Interviewer: The target is an antibiotic biosynthesis monooxygenase from Roseobacteraceae: MQDTTQNHVMETVLFKLKDGVTTDAFLKAAEASVTYVENCSGFISRRLSGAAGTQWVETIEWASLADAEAASAGLAAAEGIGDFLAAVDETSVAMHHTQVQLSLR

The starting binder is a nanobody: EVQLVESGGGLVQAGGFLRLSCELRGSPLSSYIMAWFRQAPGKEREFVAGMGTSGGYVEFVKGRFTISRDNAKSTVYLQMSSLKPEDTAIYFCARVEPKGRGNWYFQYIYWGRGTQVTVSS

How does it sit?

Designer: Numbering sequentially along each chain, the binder's CDR2 and framework lie against the target helix around Glu69 and Ala73, while CDR3 puts Tyr105 into a mostly hydrophobic pocket. Every structure and outcome here is a prediction, with no measurement behind it.

Interviewer: What happens with p.Ser54Glu and p.Tyr105Phe?

Designer: Ser54 contacts target Ala66 and Glu69, and Tyr105 hydrogen-bonds to target Glu58. Predicted affinity falls, and no reliable pose emerges. Charge repulsion from Glu69 or loss of the tyrosine hydroxyl could be responsible.

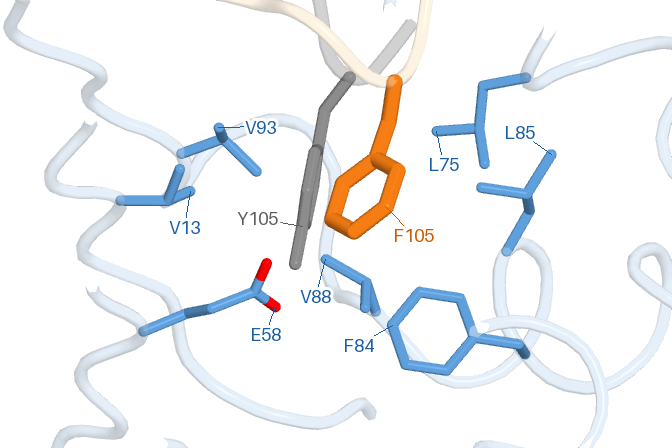
Binder p.Tyr105Phe is shown near target Glu58 and Phe84, with the old side chain gray, the new one orange and target residues blue. Dashes in these pictures mark polar contacts in a single prediction; a bond that most other predictions lack is treated as absent in the text.

Interviewer: And p.Gly56Ala with p.Gly102Asn?

Designer: Gly56 grazes target Ala66 and Ala70, and Gly102 grazes target Met95. The design underperforms in silico, with its placement uncertain. Either site may need glycine's small size or backbone freedom.

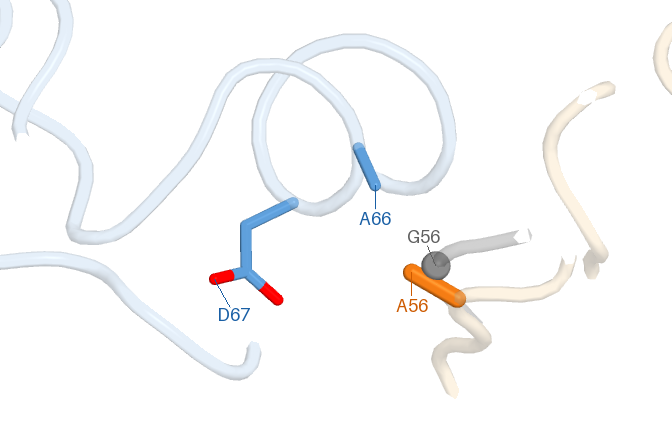
Binder p.Gly56Ala appears beside target Ala66 and Asp67.

Interviewer: What about p.Phe106Met alone?

Designer: Phe106 rests against target Leu85, Val88, Glu90 and Val93. The mutation is predicted to weaken binding and leaves the pose unsettled. A flat ring probably covers this patch better than a flexible chain.

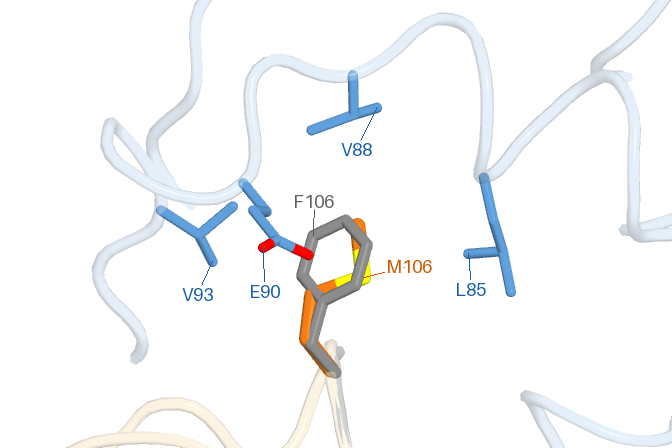
Binder p.Phe106Met is drawn with target Leu85, Val88, Glu90 and Val93.

Interviewer: How do p.Tyr57His and p.Tyr105Asn fare?

Designer: Tyr57 skims target Ser41, Asp67 and Ala70, while Tyr105 nestles among target Val13, Phe15, Phe84, Leu85 and Met95. Predicted affinity decreases, with no dependable pose. Small, polar asparagine probably suits that pocket poorly, though histidine may contribute.

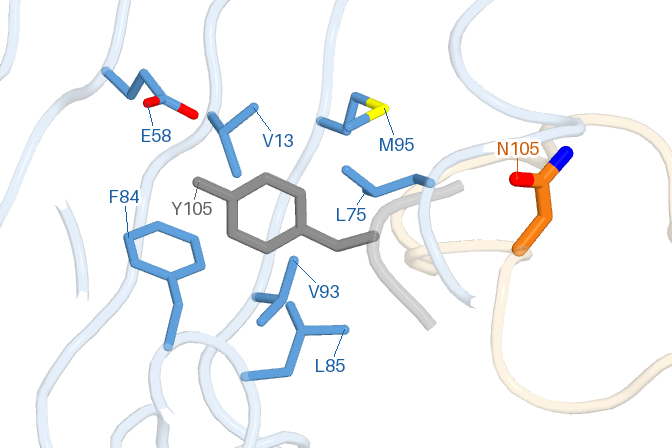
Binder p.Tyr105Asn is overlaid on the parent pose near target Val13 and Phe84.

Interviewer: And p.Tyr105Trp?

Designer: This replaces the same pocket tyrosine, the partner of target Glu58. Predicted affinity rises sharply, and this becomes the parent sequence. Trp105 loses the hydrogen bond but keeps the hydrophobic contacts and adds target Val88 and Val93, while binder Ser54 eases off target Ala66. Filling the pocket more fully likely outweighs the lost bond.

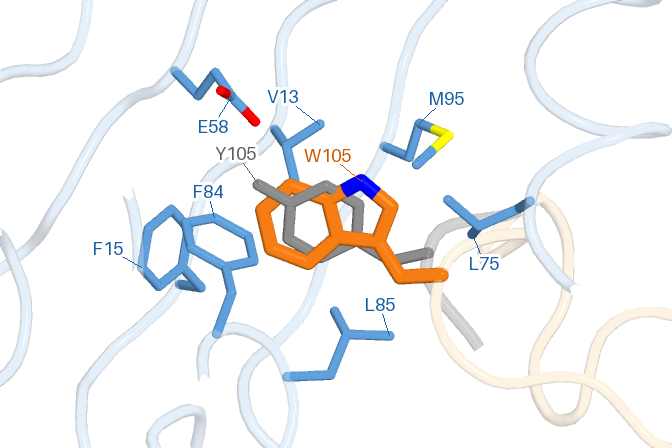
Binder p.Tyr105Trp sits among target Val13, Phe15, Glu58 and Phe84.

Interviewer: What do p.Ser54Glu and p.Asn103Arg do?

Designer: Ser54 hydrogen-bonds to target Glu69, and Asn103 leans on target Val93. The pair is predicted to be strongly deleterious, and no clear pose forms. Adjacent negative charges or a crowded arginine could explain it.

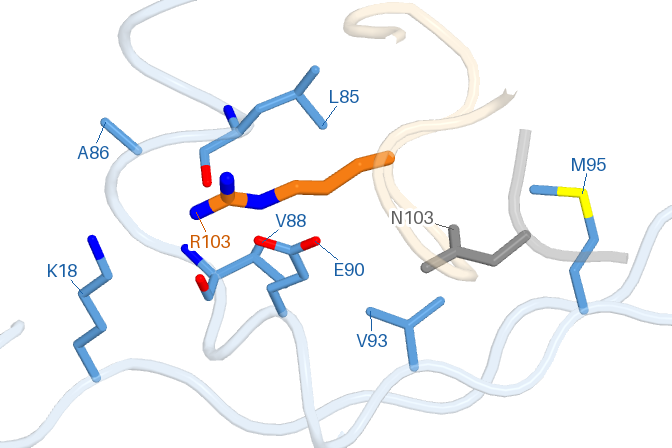
Binder p.Asn103Arg is overlaid on the parent pose near target Glu90 and Val93.

Interviewer: How about p.Tyr57Lys with p.Val96Ile?

Designer: Tyr57 now only brushes target Ala70, and Val96 has no steady target contact. Predicted affinity increases greatly, so both mutations join the parent sequence. Ile96 reaches target Ala73, while Lys57 stays peripheral. Nearby contacts shift, with binder Phe47 trading target Ala77 for Tyr36 and binder Phe37 picking up Ala77. The helix may seat better, but neither mutation can be credited alone.

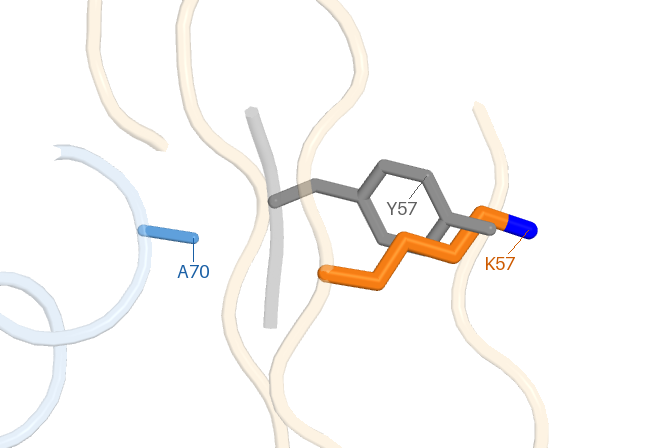
Binder p.Tyr57Lys appears beside target Ala70.

Interviewer: And p.Gly56Leu?

Designer: Gly56 lies lightly against target Ala66 and Ala70. Predicted affinity falls steeply, and the pose is uncertain. There is probably too little room for leucine beside the helix.

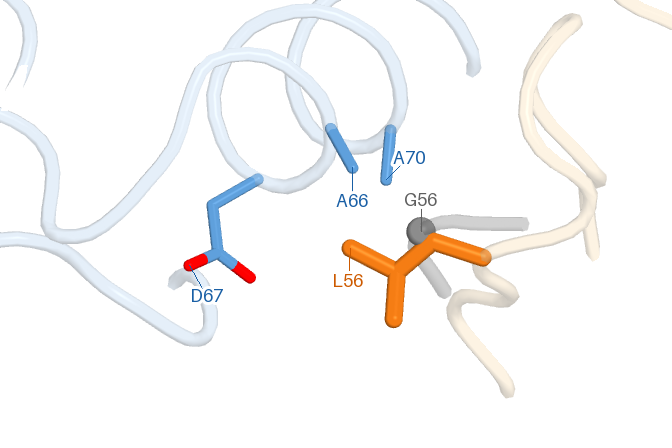
Binder p.Gly56Leu is drawn with target Ala66, Asp67 and Ala70.

Interviewer: What of p.Gly52Ser with p.Phe106Gly?

Designer: Gly52 skims target Glu69 and Ala70, and Phe106 covers target Leu85, Val88 and Glu90. This design badly underperforms in silico and has no trustworthy pose. Losing the ring likely uncovers that patch, and serine may crowd the helix.

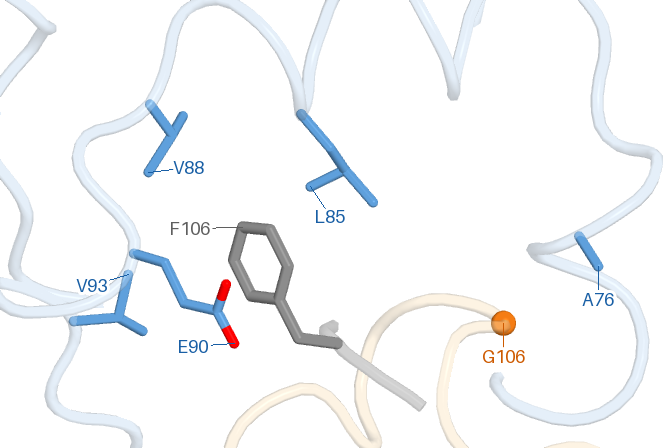
Binder p.Phe106Gly is overlaid on the parent pose near target Leu85 and Val88.

Interviewer: And p.Ala35Leu with p.Gly56Arg?

Designer: Ala35 just reaches target Ala73, and Gly56 borders target Ala66 and Ala70. The pair is predicted to weaken binding greatly, leaving the placement unresolved. Both add bulk where the fit seems close.

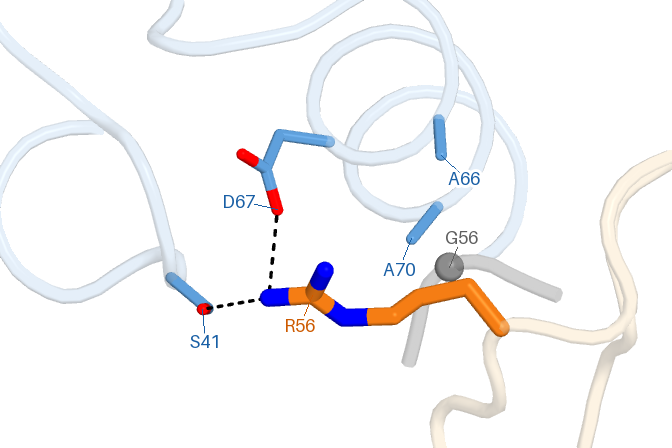
Binder p.Gly56Arg appears near target Ala66, Asp67 and Ala70.

Interviewer: What comes of p.Gly102Ile and p.Gln107Tyr?

Designer: Gly102 brushes target Met95, while Gln107 hydrogen-bonds to the target's Ser72 backbone and touches its Leu75. Predicted affinity decreases sharply. Tyr107 bonds instead to the backbone of target Leu75 and Ala76, Ile102 still brushes Met95, and binder Trp104 gains target Leu65. These contacts don't explain the loss.

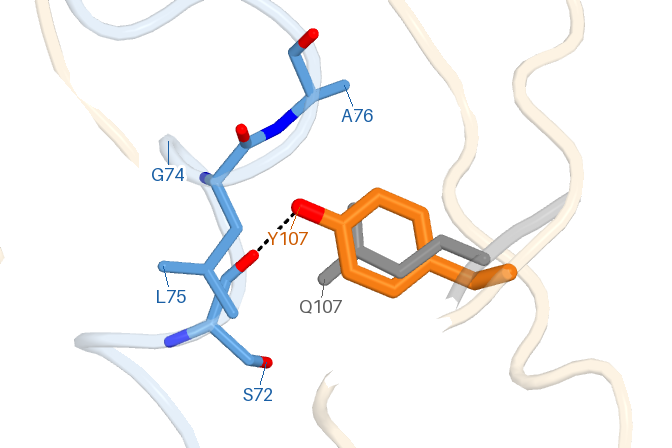
Binder p.Gln107Tyr is drawn with target Ser72, Leu75 and Ala76.

Interviewer: What about p.Trp105Ala?

Designer: Trp105 contacts target Val13, Phe15, Glu58, Phe84, Leu85, Val88 and Met95. The mutation is predicted to be highly deleterious, and no convincing pose remains. A methyl group presumably leaves the pocket largely empty.

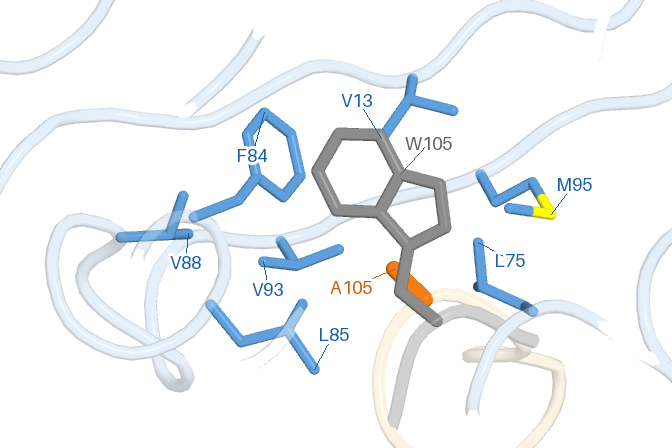
Binder p.Trp105Ala sits among target Val13, Phe84, Leu85 and Met95.

Interviewer: And p.Gly50Asp with p.Gly52Val?

Designer: Gly50 grazes target Ala73, and Gly52 grazes target Glu69 and Ala70. Predicted affinity falls a long way, without a reliable pose. These glycines probably let the helix lie close, so a buried charge or a branched side chain could displace it.

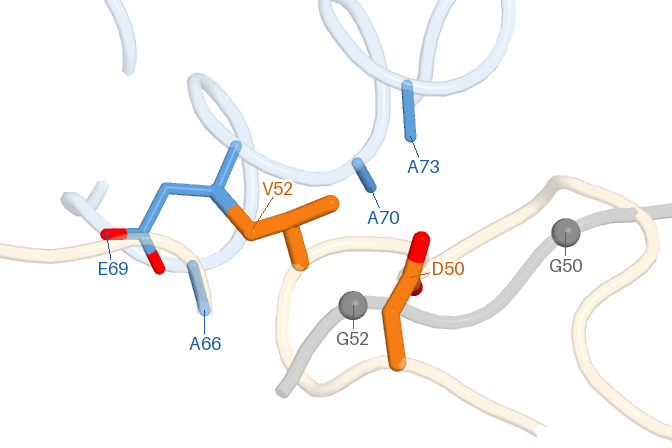
Binder p.Gly52Val and p.Gly50Asp appear beside target Glu69, Ala70 and Ala73.

Interviewer: How do p.Lys99Tyr and p.Trp105Ser do?

Designer: Lys99, initially salt-bridged to target Glu90, now hardly meets it, while Trp105 fills the pocket. The design underperforms heavily in silico, and its pose is unclear. As with alanine, an emptied pocket is the likely cause, though tyrosine's effect isn't separable.

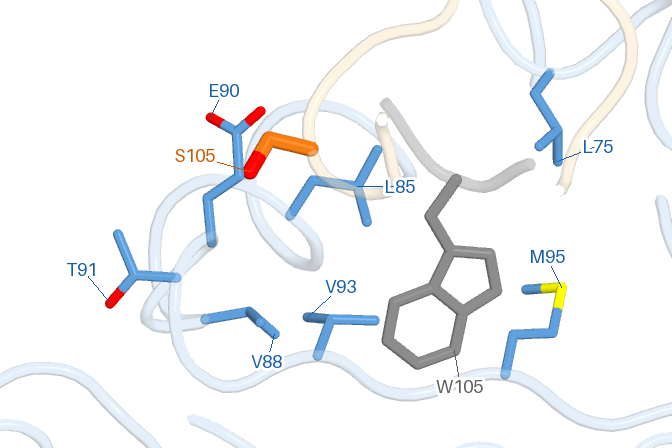
Binder p.Trp105Ser is overlaid on the parent pose near target Leu85 and Met95.

Interviewer: And p.Gly52Ser with p.Gly56Phe?

Designer: Both glycines lightly touch the target helix around Ala70. Together the mutations are predicted to weaken binding severely, with no settled pose. Crowding is again plausible, as is a distorted CDR2 backbone.

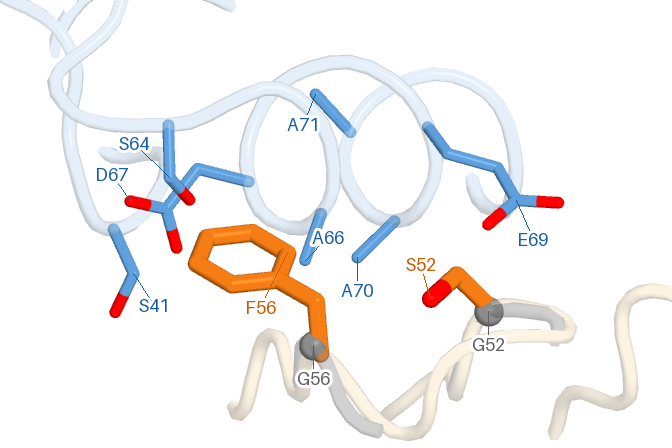
Binder p.Gly56Phe and p.Gly52Ser are overlaid on the parent pose near target Ala66, Glu69 and Ala70.

Interviewer: What about p.Ser31Leu with p.Ser54Arg?

Designer: Ser31 makes no steady target contact, and Ser54 now only skims target Ala66 and Glu69. The design outperforms the parent sequence in silico and replaces it. Arg54 lies along target Leu65, Ala66 and Glu69, making a salt bridge and a backbone hydrogen bond with Glu69. Binder Ala35 also settles onto target Ala73. Leu31 stays off the interface, so arginine is the likelier contributor, though it isn't isolated.

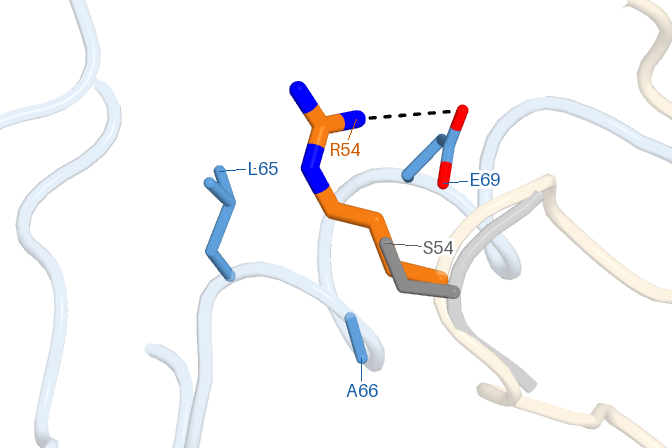
Binder p.Ser54Arg is drawn with target Leu65, Ala66 and Glu69.

Interviewer: And p.Arg54Glu with p.Trp105Tyr?

Designer: Arg54 pairs with target Glu69, and Trp105 spans the pocket out to target Val88. Predicted affinity decreases greatly. Glu54 scarcely meets the helix, and Tyr105 regains the bond to target Glu58 but loses Val88. Binder Phe60 and Trp104 also shed contacts. Charge repulsion and poorer pocket filling may both contribute.

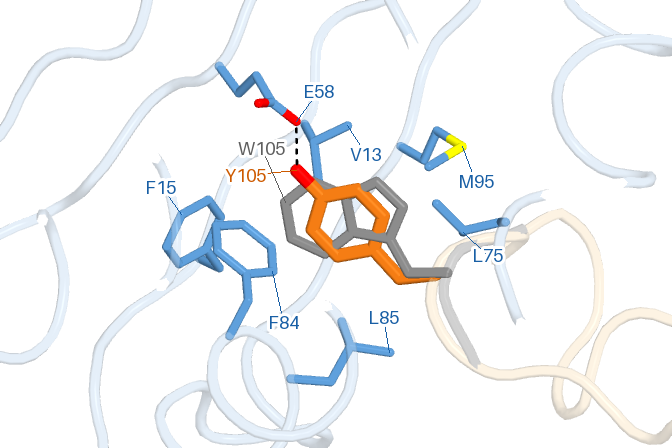
Binder p.Trp105Tyr sits among target Val13, Phe15, Glu58 and Phe84.

Interviewer: What happens with p.Arg54Met and p.Ile96Val?

Designer: Arg54 has its salt bridge to target Glu69, and Ile96 touches target Ala73. The pair is predicted to be about neutral, so the parent sequence stays. Met54 keeps arginine's packing and backbone hydrogen bond, and Val96 still reaches Ala73. Unless the effects cancel, a long side chain at binder position 54 seems to matter more than the salt bridge.

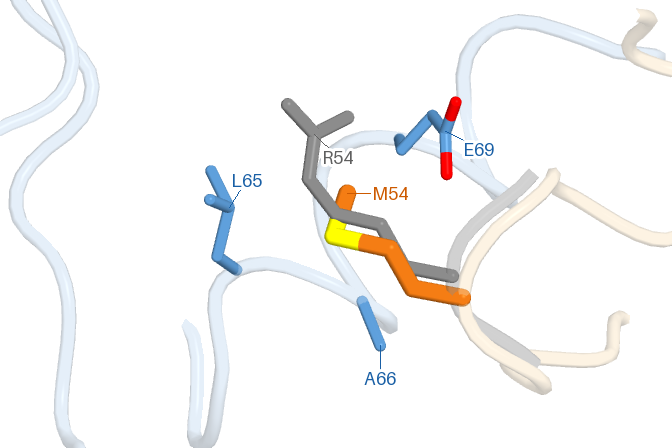
Binder p.Arg54Met appears beside target Leu65, Ala66 and Glu69.

Interviewer: And p.Gly52Glu?

Designer: Gly52 makes glancing contact with target Glu69 and Ala70. Predicted affinity falls sharply, and the binder cannot be placed reliably. Glutamate probably brings both bulk and a repelling charge into a tight spot.

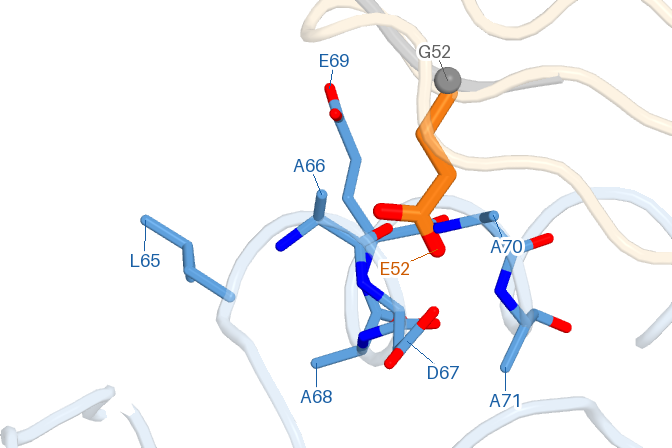
Binder p.Gly52Glu is overlaid on the parent pose near target Glu69 and Ala70.

Interviewer: Which design comes out best overall?

Designer: The one carrying p.Ser31Leu, p.Ser54Arg, p.Tyr57Lys, p.Val96Ile and p.Tyr105Trp. It far outperforms the start in silico, and its interface is modelled with confidence.

Its sequence is: EVQLVESGGGLVQAGGFLRLSCELRGSPLSLYIMAWFRQAPGKEREFVAGMGTRGGKVEFVKGRFTISRDNAKSTVYLQMSSLKPEDTAIYFCARIEPKGRGNWWFQYIYWGRGTQVTVSS

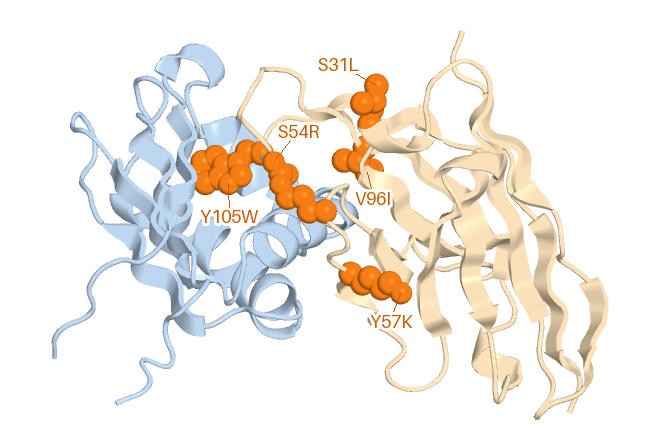
The whole final complex shows the target in pale blue and the binder in pale orange, with side chains that differ from the start as orange spheres.

Interviewer: So what does this target want from a binder?

Designer: The predictions favor large aromatic side chains in CDR3. Tryptophan is preferred at binder position 105, in the pocket lined by target Val13, Phe15, Phe84, Leu85 and Met95, even at the cost of a hydrogen bond. Phenylalanine at 106 covers target Leu85 and Val88. Alongside them, the best design keeps Trp104 between the target helix and Met95, and Gln107 bonded to the target's Ser72 backbone.

Along the helix, they favor a long side chain at binder position 54, arginine or apparently methionine, beside binder Thr53 and its hydrogen bonds to target Glu69. The binder's Ile33, Phe37, Phe47 and Ile96 give target Ala73 and Ala77 a hydrophobic surface to rest on.

They disfavor small residues at binder position 105 and loss of the ring at 106. Glutamate at 54 also looks unwise, although it only appears alongside other mutations. Every design that replaces binder Gly50, Gly52, Gly56 or Gly102 loses predicted affinity, with single mutations supporting this at 52 and 56. A glycine that hardly touches the target may still be what lets the two surfaces fit.